# Reshaping a minibinder against Nannocystis TssD

The target was TssD from Nannocystis, a tube protein of the type VI secretion system.

Target sequence: MAENVYVKITANGKQLEGESTVKSKGREGLIECRQIHMGARTGIDRTGGKGTGSVLFDDFVLIKPIDKASALIYQALCQNETIEIEAKFFRPSQADGKTEHFYSIIGTGGRIISISQSTADGMDPNSANEEPCETISLKFEAINFSYPTASLEYGYSRSNSDW

The starting design was a minibinder of 82 residues: DPPDITHVFVYLNPKKVKLKPGEKKRARVKARLALSDATDEFVRIRIRVKKLDGDRYKGKGRVRYKGKEKKFKQPVSLSKDQ

The predicted pose of the binder on its target:
């Protein structure tokens, strides 16, 4: 059974409150998302197969019910606020079946790129029960991935200048 | 066994830390520690901050919490006072 992804969004350092009532594992007040989309690809070399394509990250996409964070997400877009995201993934533990936090995707130095809200066609019986929903795209200067149950992590930043 | 530190979120108020582009300086900042048990802790730490072009900043530093340590170098989040 797939669980929702629990997401913390901060805009200019302030958390955008969601509606999660789950009181464990830091999930209370987080934004519940039905889906997350994130990925990366290597650039394709057009001149004969040189293996040096650059890495391109997709926009970070959230698909979620409209909730009390939605107006503040519009504000963050319109005011060009700086965004951080922490998407937390949970599953039943293989050892004891208890819920464990096993994966995170973290974005920093980010922006809201778009928000698109929709409602189901109430006259279409195949979709009439869908709740009002929104799709949000974000872009980040740095992305970090963590697999805490095995202490594995990796971070990528578009700004690679040595400091 | 205390949880590991998964990530360090750093909050900078640029009105309190004035920098010219390219300039580096040490600053004491508020940090949020994302922990491996999915909880958060807040600490104040000293980091080095560099201003990039525009209103972008990078920070690097090290944090210790309950015997766990994490070094980081990353974009710094701007903050309204919390």
């Amino acid at each position: 059974m797939a669980e929702n992804v629990y997401v913390k969004i901060t805009a200019n350092g302030k958390q955008l409150e969601g509606e999660s009532t789950v009181k464990s594992k830091g999930r209370e007040g987080l934004i519940e998302c039905r889906q997350i989309h994130m990925g990366a690809r290597t650039g394709i070399d057009r001149t004969g197969g040189k293996g040096t394509g650059s890495v391109l990250f997709d926009d970070f996409v959230l698909i979620k019910p409209i909730d009390k964070a939605s107006a503040l997400i519009y504000q963050a877009l319109c005011q060009n606020e700086t965004i951080e995201i922490e998407a937390k993934f949970f599953r039943p533990s293989q050892a004891d079946g208890k819920t464990e936090h096993f994966y995170s995707i973290i974005g920093t130095g980010g922006r809201i790129i778009s928000i698109s809200q929709s409602t189901a066609d109430g006259m279409d019986p195949n979709s009439a029960n869908e709740e009002p929903c929104e799709t949000i795209s974000l872009k980040f200067e740095a992305i970090n991935f963590s697999y805490p149950t095995a202490s594995l992590e990796y971070g990528y930043s578009r700004s690679n200048s040595d400091w | 066994d205390p949880p590991d530190i998964t990530h360090v979120f750093v909050y900078l108020n640029p009105k309190k830390v004035k920098l010219k582009p390219g300039e580096k300086k040490r600053a004491r900042v508020k940090a949020r520690l994302a922990l491996s048990d999915a909880t958060d802790e807040f600490v104040r730490i000293r980091i080095r901050v560099k201003k990039l072009d525009g209103d972008r900043y990078k920070g690097k530093g090290r944090v210790r919490y309950k015997g766990k340590e994490k070094k980081f170098k990353q974009p710094v989040s701007l903050s309204k006072d919390q």

The site on TssD lay largely across β-strands. Ile106 and Thr108 offered some nonpolar surface among the charges of Lys8, Glu84, Glu86, Lys88 and Glu141, and Trp163 sat at the end of the chain. Every structure and effect described here was computed, and none was measured.

## Step 1: His7Phe and Pro75Ile

His7, on the binder's first strand, rested against target Ile106 and Asn144, while Pro75, on the fifth, covered Thr108, Gly109, Glu141 and Ala142. With both mutated, predicted binding stayed about where it was, and the starting design was kept.

Phe7 additionally reached Thr108, but Ile75 gave up Thr108 and Ala142. A gain and a loss may have cancelled.

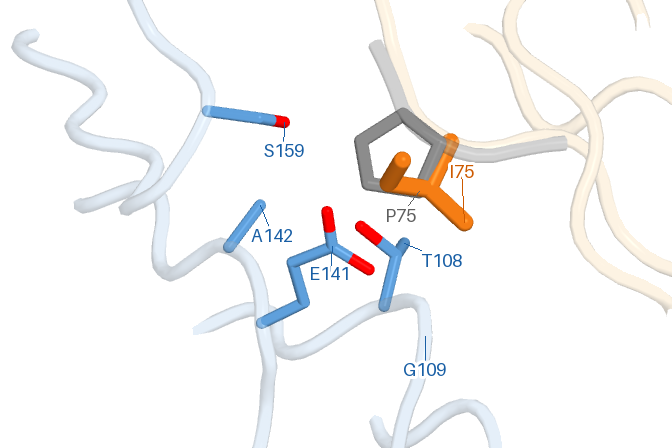
Pro75Ile beside Thr108, Gly109, Glu141 and Ala142, with the old side chain gray, the new one orange and target residues blue. Dashes in these pictures mark polar contacts in a single prediction; the text follows the consensus of the predictions, so the two can differ.

## Step 2: Arg32Trp and Lys80Leu

Arg32, on the second strand, formed a salt bridge with target Glu86 but stood close to the like charge of Lys8. Loop residue Lys80 lay against target Asn12, their backbones hydrogen-bonded. These mutations reduced modelled binding and were dropped.

Trp32 settled against Lys8 and Thr10, and Leu80 only grazed Asn12. The lost salt bridge and backbone bond probably outweighed the new contacts, including hydrogen bonds from binder Tyr11 and Lys30.

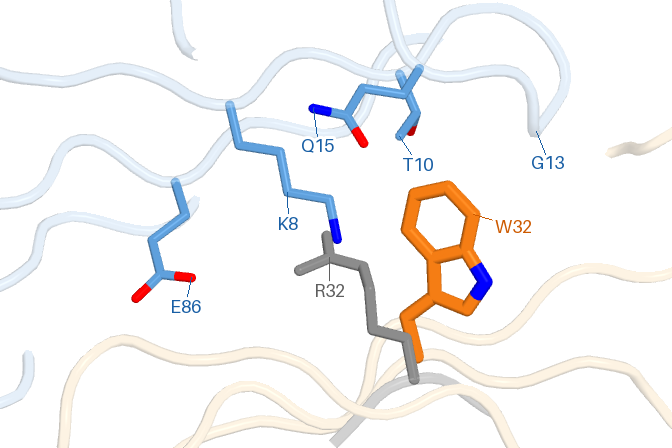
Arg32Trp with target Lys8, Thr10 and Glu86.

## Step 3: His7Phe and Arg48Tyr

His7, against target Ile106 and Asn144, was mutated again, now with third-strand Arg48, which scarcely reached Trp163. The pair was predicted to benefit binding and became the best design so far.

Phe7 again added Thr108, Tyr48 lay against Trp163, and binder Tyr11 gained a hydrogen bond to Glu84. Both new rings plausibly buried nonpolar surface, though their shares could not be separated.

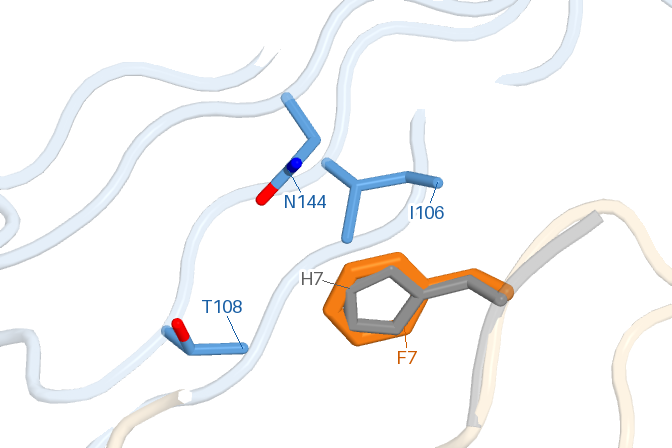
His7Phe against target Ile106, Thr108 and Asn144.

## Step 4: Ala38Ile and Lys58Trp

Third-strand Ala38 nestled against target Lys25, Phe90 and His101, its backbone hydrogen-bonded to Lys88. Fourth-strand Lys58 touched Trp163 and bonded to the Ser159 backbone. Compared with the best design so far, this variant was expected to bind far more weakly, and it was discarded.

It could not be placed reliably on the target. Branching at 38 or a bulky ring at 58 may have fitted poorly.

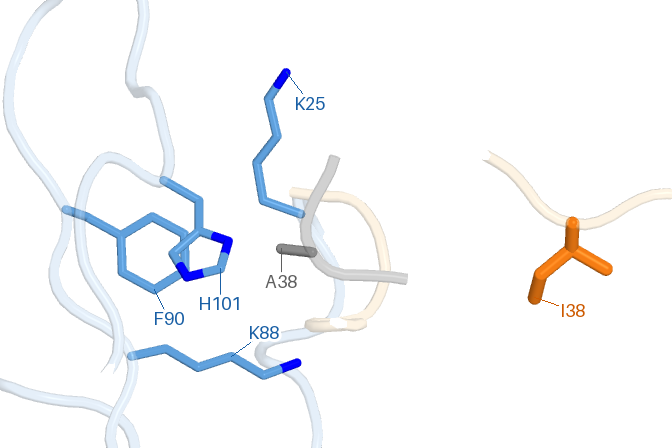
Ala38Ile laid onto the earlier design's pose, near target Lys25, Lys88, Phe90 and His101.

## Step 5: Tyr11Trp and Val49Ile

First-strand Tyr11 touched target Gly13 and hydrogen-bonded to Glu84; third-strand Val49 hardly met Trp163. The computed verdict was greatly reduced binding, so neither mutation was kept.

No dependable binding arrangement emerged. Tryptophan is larger than tyrosine and lacks its hydroxyl, but Ile49 could also have disturbed the binder's own packing.

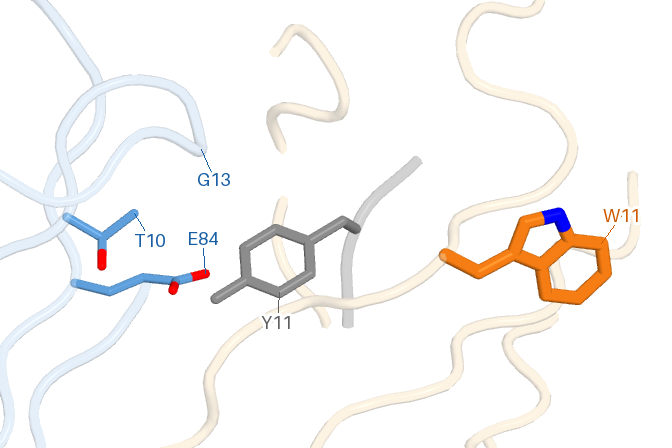
Tyr11Trp overlaid on the earlier design's pose, near target Thr10, Gly13 and Glu84.

## Step 6: Ala38Asp and Lys58Arg

Ala38 still faced target Lys25, Lys88, Phe90 and His101, and Lys58 still met Ser159 and Trp163. With these mutations predicted binding went up, and both were carried forward.

Asp38 lost Phe90 but formed a salt bridge with Lys88 and a hydrogen bond to His101, while Arg58 preserved the lysine's contacts. A carboxylate plausibly suited this basic corner, enough to offset losses elsewhere, including binder Tyr11's bond to Glu84. Arg58 may also have contributed.

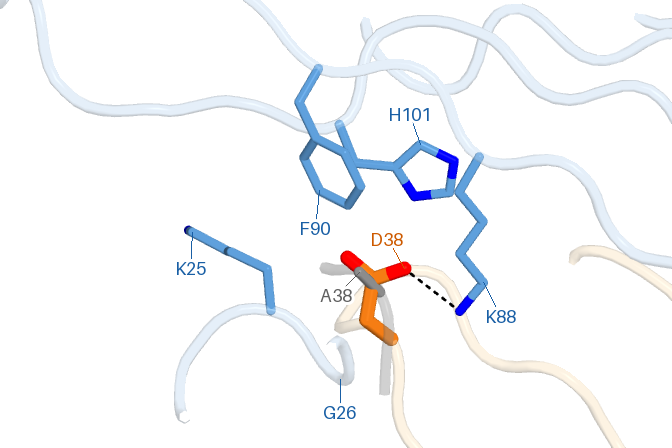
Ala38Asp among target Lys25, Lys88, Phe90 and His101.

## Step 7: Asp40Tyr and Lys70Phe

Third-strand Asp40 paired with target Lys8, although it sat near the like-charged Glu86. Fifth-strand Lys70 paired with Glu153. In the model these mutations weakened binding, and they were set aside.

Tyr40 hydrogen-bonded to Glu86 and Lys88, Phe70 made little contact with Glu153, and binder Tyr48 slipped off Trp163. The new hydrogen bonds apparently could not replace the salt bridges.

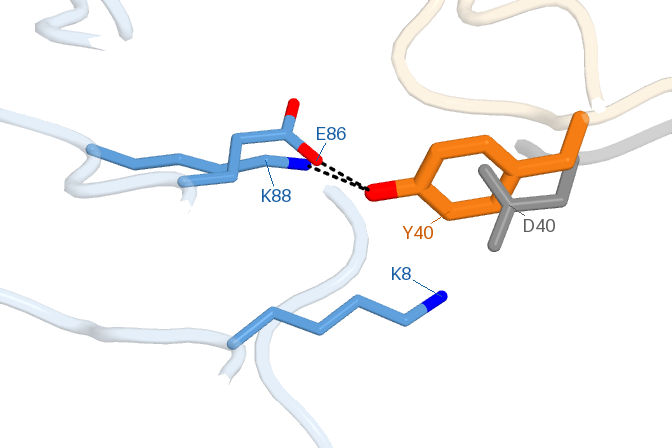
Asp40Tyr with target Lys8, Glu86 and Lys88.

## Step 8: Phe9Tyr and Lys24Leu

First-strand Phe9 sat among target Glu84, Glu86, Ile106 and Thr108, while second-strand Lys24 only brushed Trp163. The pair was predicted to be severely detrimental and was rejected.

The complex's arrangement became uncertain. An added hydroxyl may have been hard to accommodate in so enclosed a spot, though Leu24 could not be excluded as the cause.

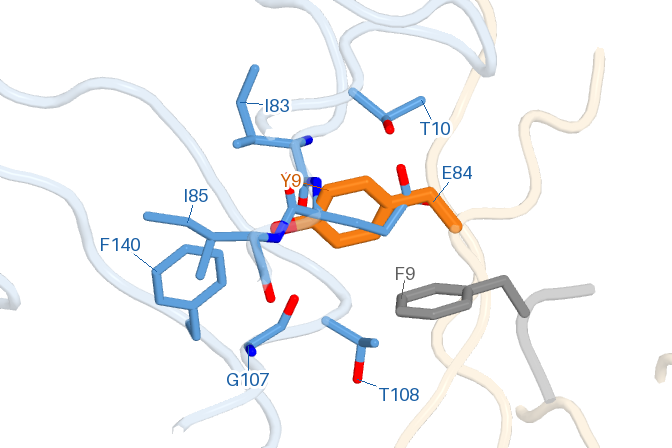
Phe9Tyr superposed on the earlier design's pose, near target Glu84, Ile85, Gly107 and Thr108.

## Step 9: Lys73Tyr and Ser77Gln

Fifth-strand Lys73 lay along target Trp163, and loop residue Ser77 hydrogen-bonded to Glu84. The variant was computed to bind more weakly than the best design so far, which stayed in place.

Tyr73 kept Trp163. Gln77 spread over Asn12, Gly13, Thr82 and Glu84, trading the Glu84 bond for one to the Thr82 backbone. Broader contact did not explain the decline; losing that Glu84 bond or the lysine's charge might.

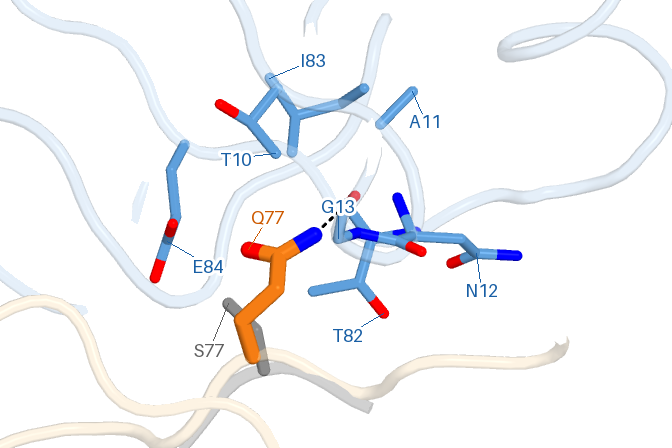
Ser77Gln beside target Asn12, Gly13, Thr82 and Glu84.

## Step 10: Phe7Leu and Lys70Gly

Phe7 covered target Ile106, Thr108 and Asn144, and Lys70 held its salt bridge to Glu153. The prediction was sharply reduced binding, and both mutations were abandoned.

No trustworthy placement was found. Leucine may have covered the patch less well, while glycine removed a charge and may have loosened the fifth strand.

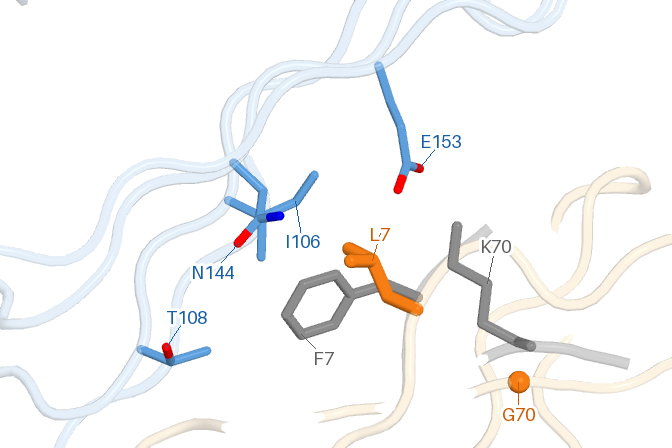
Phe7Leu and Lys70Gly with target Ile106, Thr108, Asn144 and Glu153.

## Step 11: Asp40Ile and Arg58Lys

Asp40 was bridged to target Lys8, and Arg58 engaged Trp163 and the Ser159 backbone. With these mutations modelled binding went down, so neither was retained.

Ile40 hardly reached Lys8, whereas Lys58 kept Trp163 and bonded to Ser159 and Ser161. As in step 7, replacing Asp40 coincided with binder Tyr48 leaving Trp163. That suggested the aspartate mattered, although it was never changed alone.

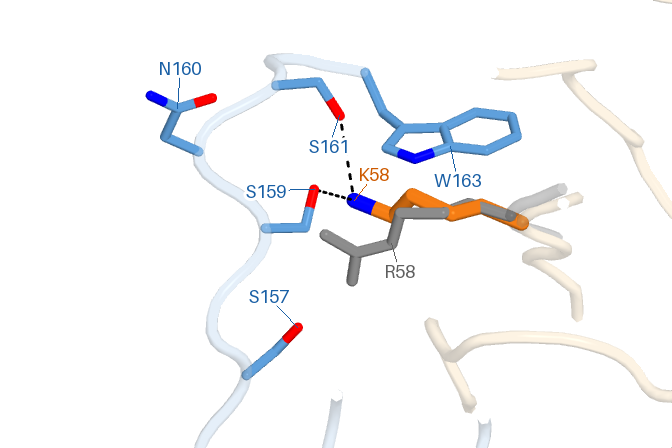
Arg58Lys near target Ser159, Ser161 and Trp163.

## Step 12: Asp4Arg and Thr6Leu

Loop residue Asp4 only skimmed target Ser151, as first-strand Thr6 did Ser146 and Glu153. The mutations boosted predicted binding, giving a new best design so far.

Arg4 hydrogen-bonded to Ser151 and the Pro148 backbone, and Leu6 rested on Pro148. The longer side chains seemed to extend the interface without sacrificing an established contact.

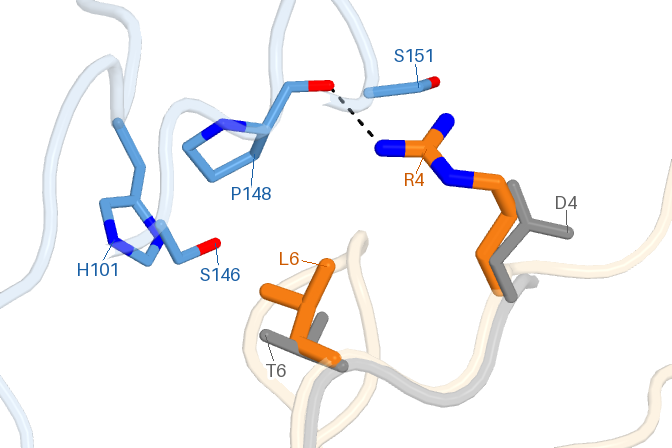
Thr6Leu and Asp4Arg beside target Ser146, Pro148 and Ser151.

## Step 13: Phe7Gln and Tyr48Arg

Phe7 lay over target Ile106, Thr108 and Asn144, and Tyr48 against Trp163. Replacing them was predicted to be detrimental, and both rings stayed.

Gln7 kept Ile106 and hydrogen-bonded to Asn144 but lost Thr108, and Arg48 was nearly out of Trp163's reach. This mirrored step 3, suggesting that one or both positions preferred aromatic packing.

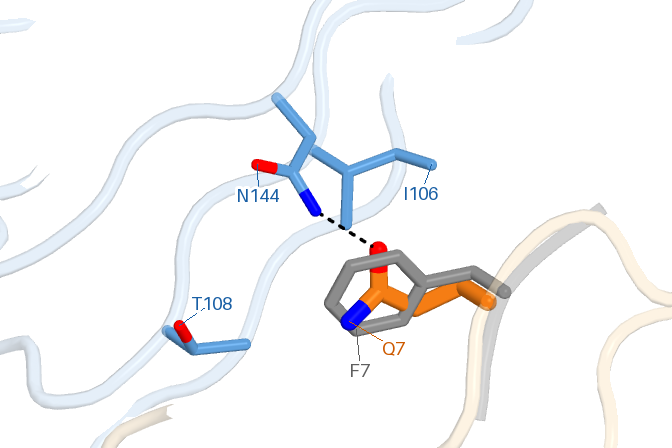
Phe7Gln with target Ile106, Thr108 and Asn144.

## Step 14: Phe7Gln and Ala34Asp

Phe7, on the same patch, was now mutated with second-strand Ala34, which had only marginal contact with target Glu86. Against the best design so far, the variant was expected to bind much more weakly, and it was dropped.

Gln7 retained only Ile106. Asp34 gained a salt bridge with Lys88 but placed its charge beside Glu86, and that repulsion probably compounded the loss of the ring.

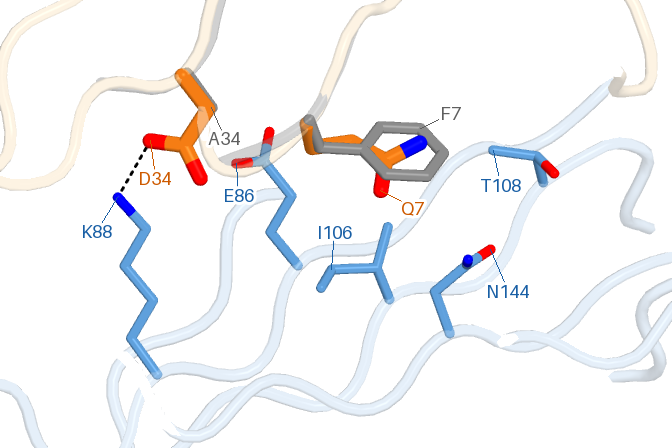
Phe7Gln and Ala34Asp with target Glu86, Lys88, Ile106, Thr108 and Asn144.

## Step 15: Phe9Arg and Arg32His

Phe9 sat between the target's Glu84, Glu86, Ile106 and Thr108, and Arg32 paired with Glu86. The modelled verdict was a steep fall in binding, and the pair was discarded.

The binder's position could not be established. Despite the nearby glutamates, arginine may have been a poor substitute for a hydrophobic ring, and histidine was unlikely to sustain Arg32's salt bridge.

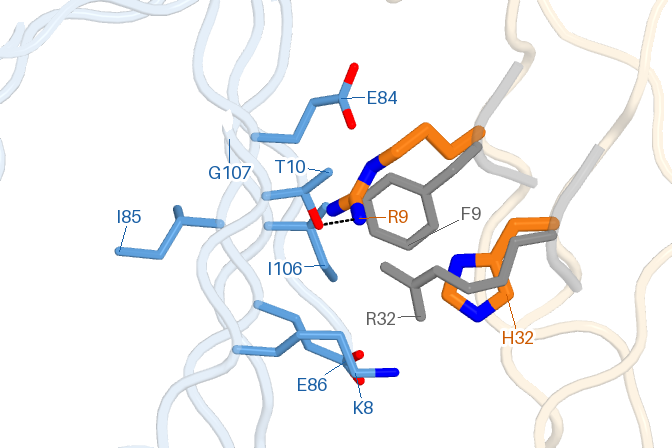
Phe9Arg and Arg32His near target Lys8, Glu84, Glu86 and Ile106.

## Step 16: Leu6Ala and Phe9His

Leu6 leaned on target Pro148, and Phe9 spanned Glu84, Glu86, Ile106 and Thr108. With these mutations predicted binding fell, and neither was carried forward.

Ala6 lost Pro148. His9 hydrogen-bonded to both glutamates but let go of Ile106 and Thr108. Polar bonds apparently did not repay the nonpolar packing lost at these positions.

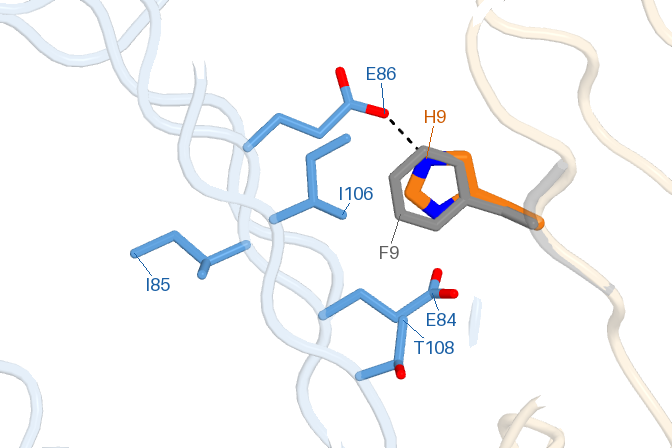
Phe9His among target Glu84, Glu86, Ile106 and Thr108.

## Step 17: Val10Leu and Leu52Met

First-strand Val10 had no persistent contact with the target, and third-strand Leu52 only grazed Glu141. These mutations strengthened computed binding and were kept.

Leu10 still made no steady contact, Met52 just brushed Ser161, and binder Lys73 gained contact with Asp162. The contacts hardly explained the gain; a subtle adjustment within the binder was one possibility.

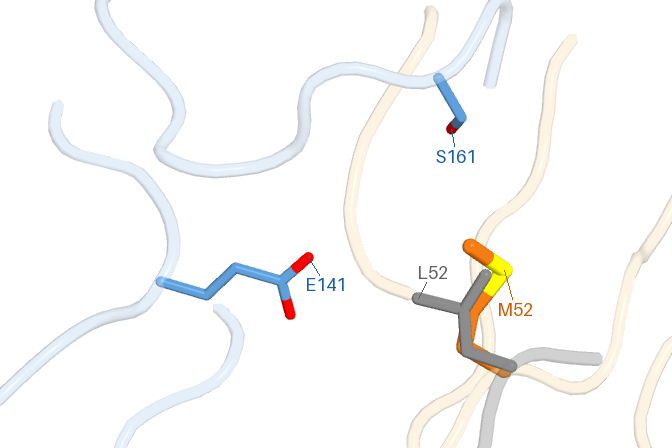
Leu52Met near target Glu141 and Ser161.

## The resulting design

The design from step 17 was the best overall: DPPRILFVFLYLNPKKVKLKPGEKKRARVKARLALSDDTDEFVRIRIYVKKMDGDRYRGKGRVRYKGKEKKFKQPVSLSKDQ

It carried Asp4Arg, Thr6Leu, His7Phe, Val10Leu, Ala38Asp, Arg48Tyr, Leu52Met and Lys58Arg. Its interface was modelled with confidence, and it was predicted to bind far better than the starting design.

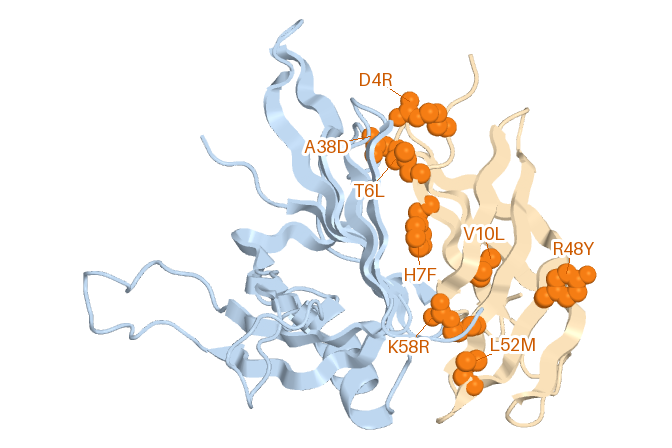
The whole final complex, with the target pale blue, the binder pale orange and side chains that differ from the start as orange spheres.

## What TssD wants from a binder

The predictions favored phenylalanines at binder positions 7 and 9, over target Ile106 and Thr108, with Leu6 and Arg4 extending the interface to Pro148 and Ser151. Around target Trp163, they favored a tyrosine at 48 alongside long basic side chains at 50, 58, 60 and 73.

Elsewhere the preferred design matched charges: binder Asp38 with target Lys88, Asp40 with Lys8, Arg32 with Glu86, Arg56 and Arg58 with Glu141, and Lys70 with Glu153. It also kept a small hydrogen-bonding serine at 77, facing Glu84.

The models disfavored polar replacements for either phenylalanine, hydrophobic residues in place of salt bridges, an acid at 34 beside Glu86, and extra bulk such as Trp11, Ile38 or Trp58. Because mutations came in pairs, these preferences remained inferences, best supported where a pattern recurred with different partners.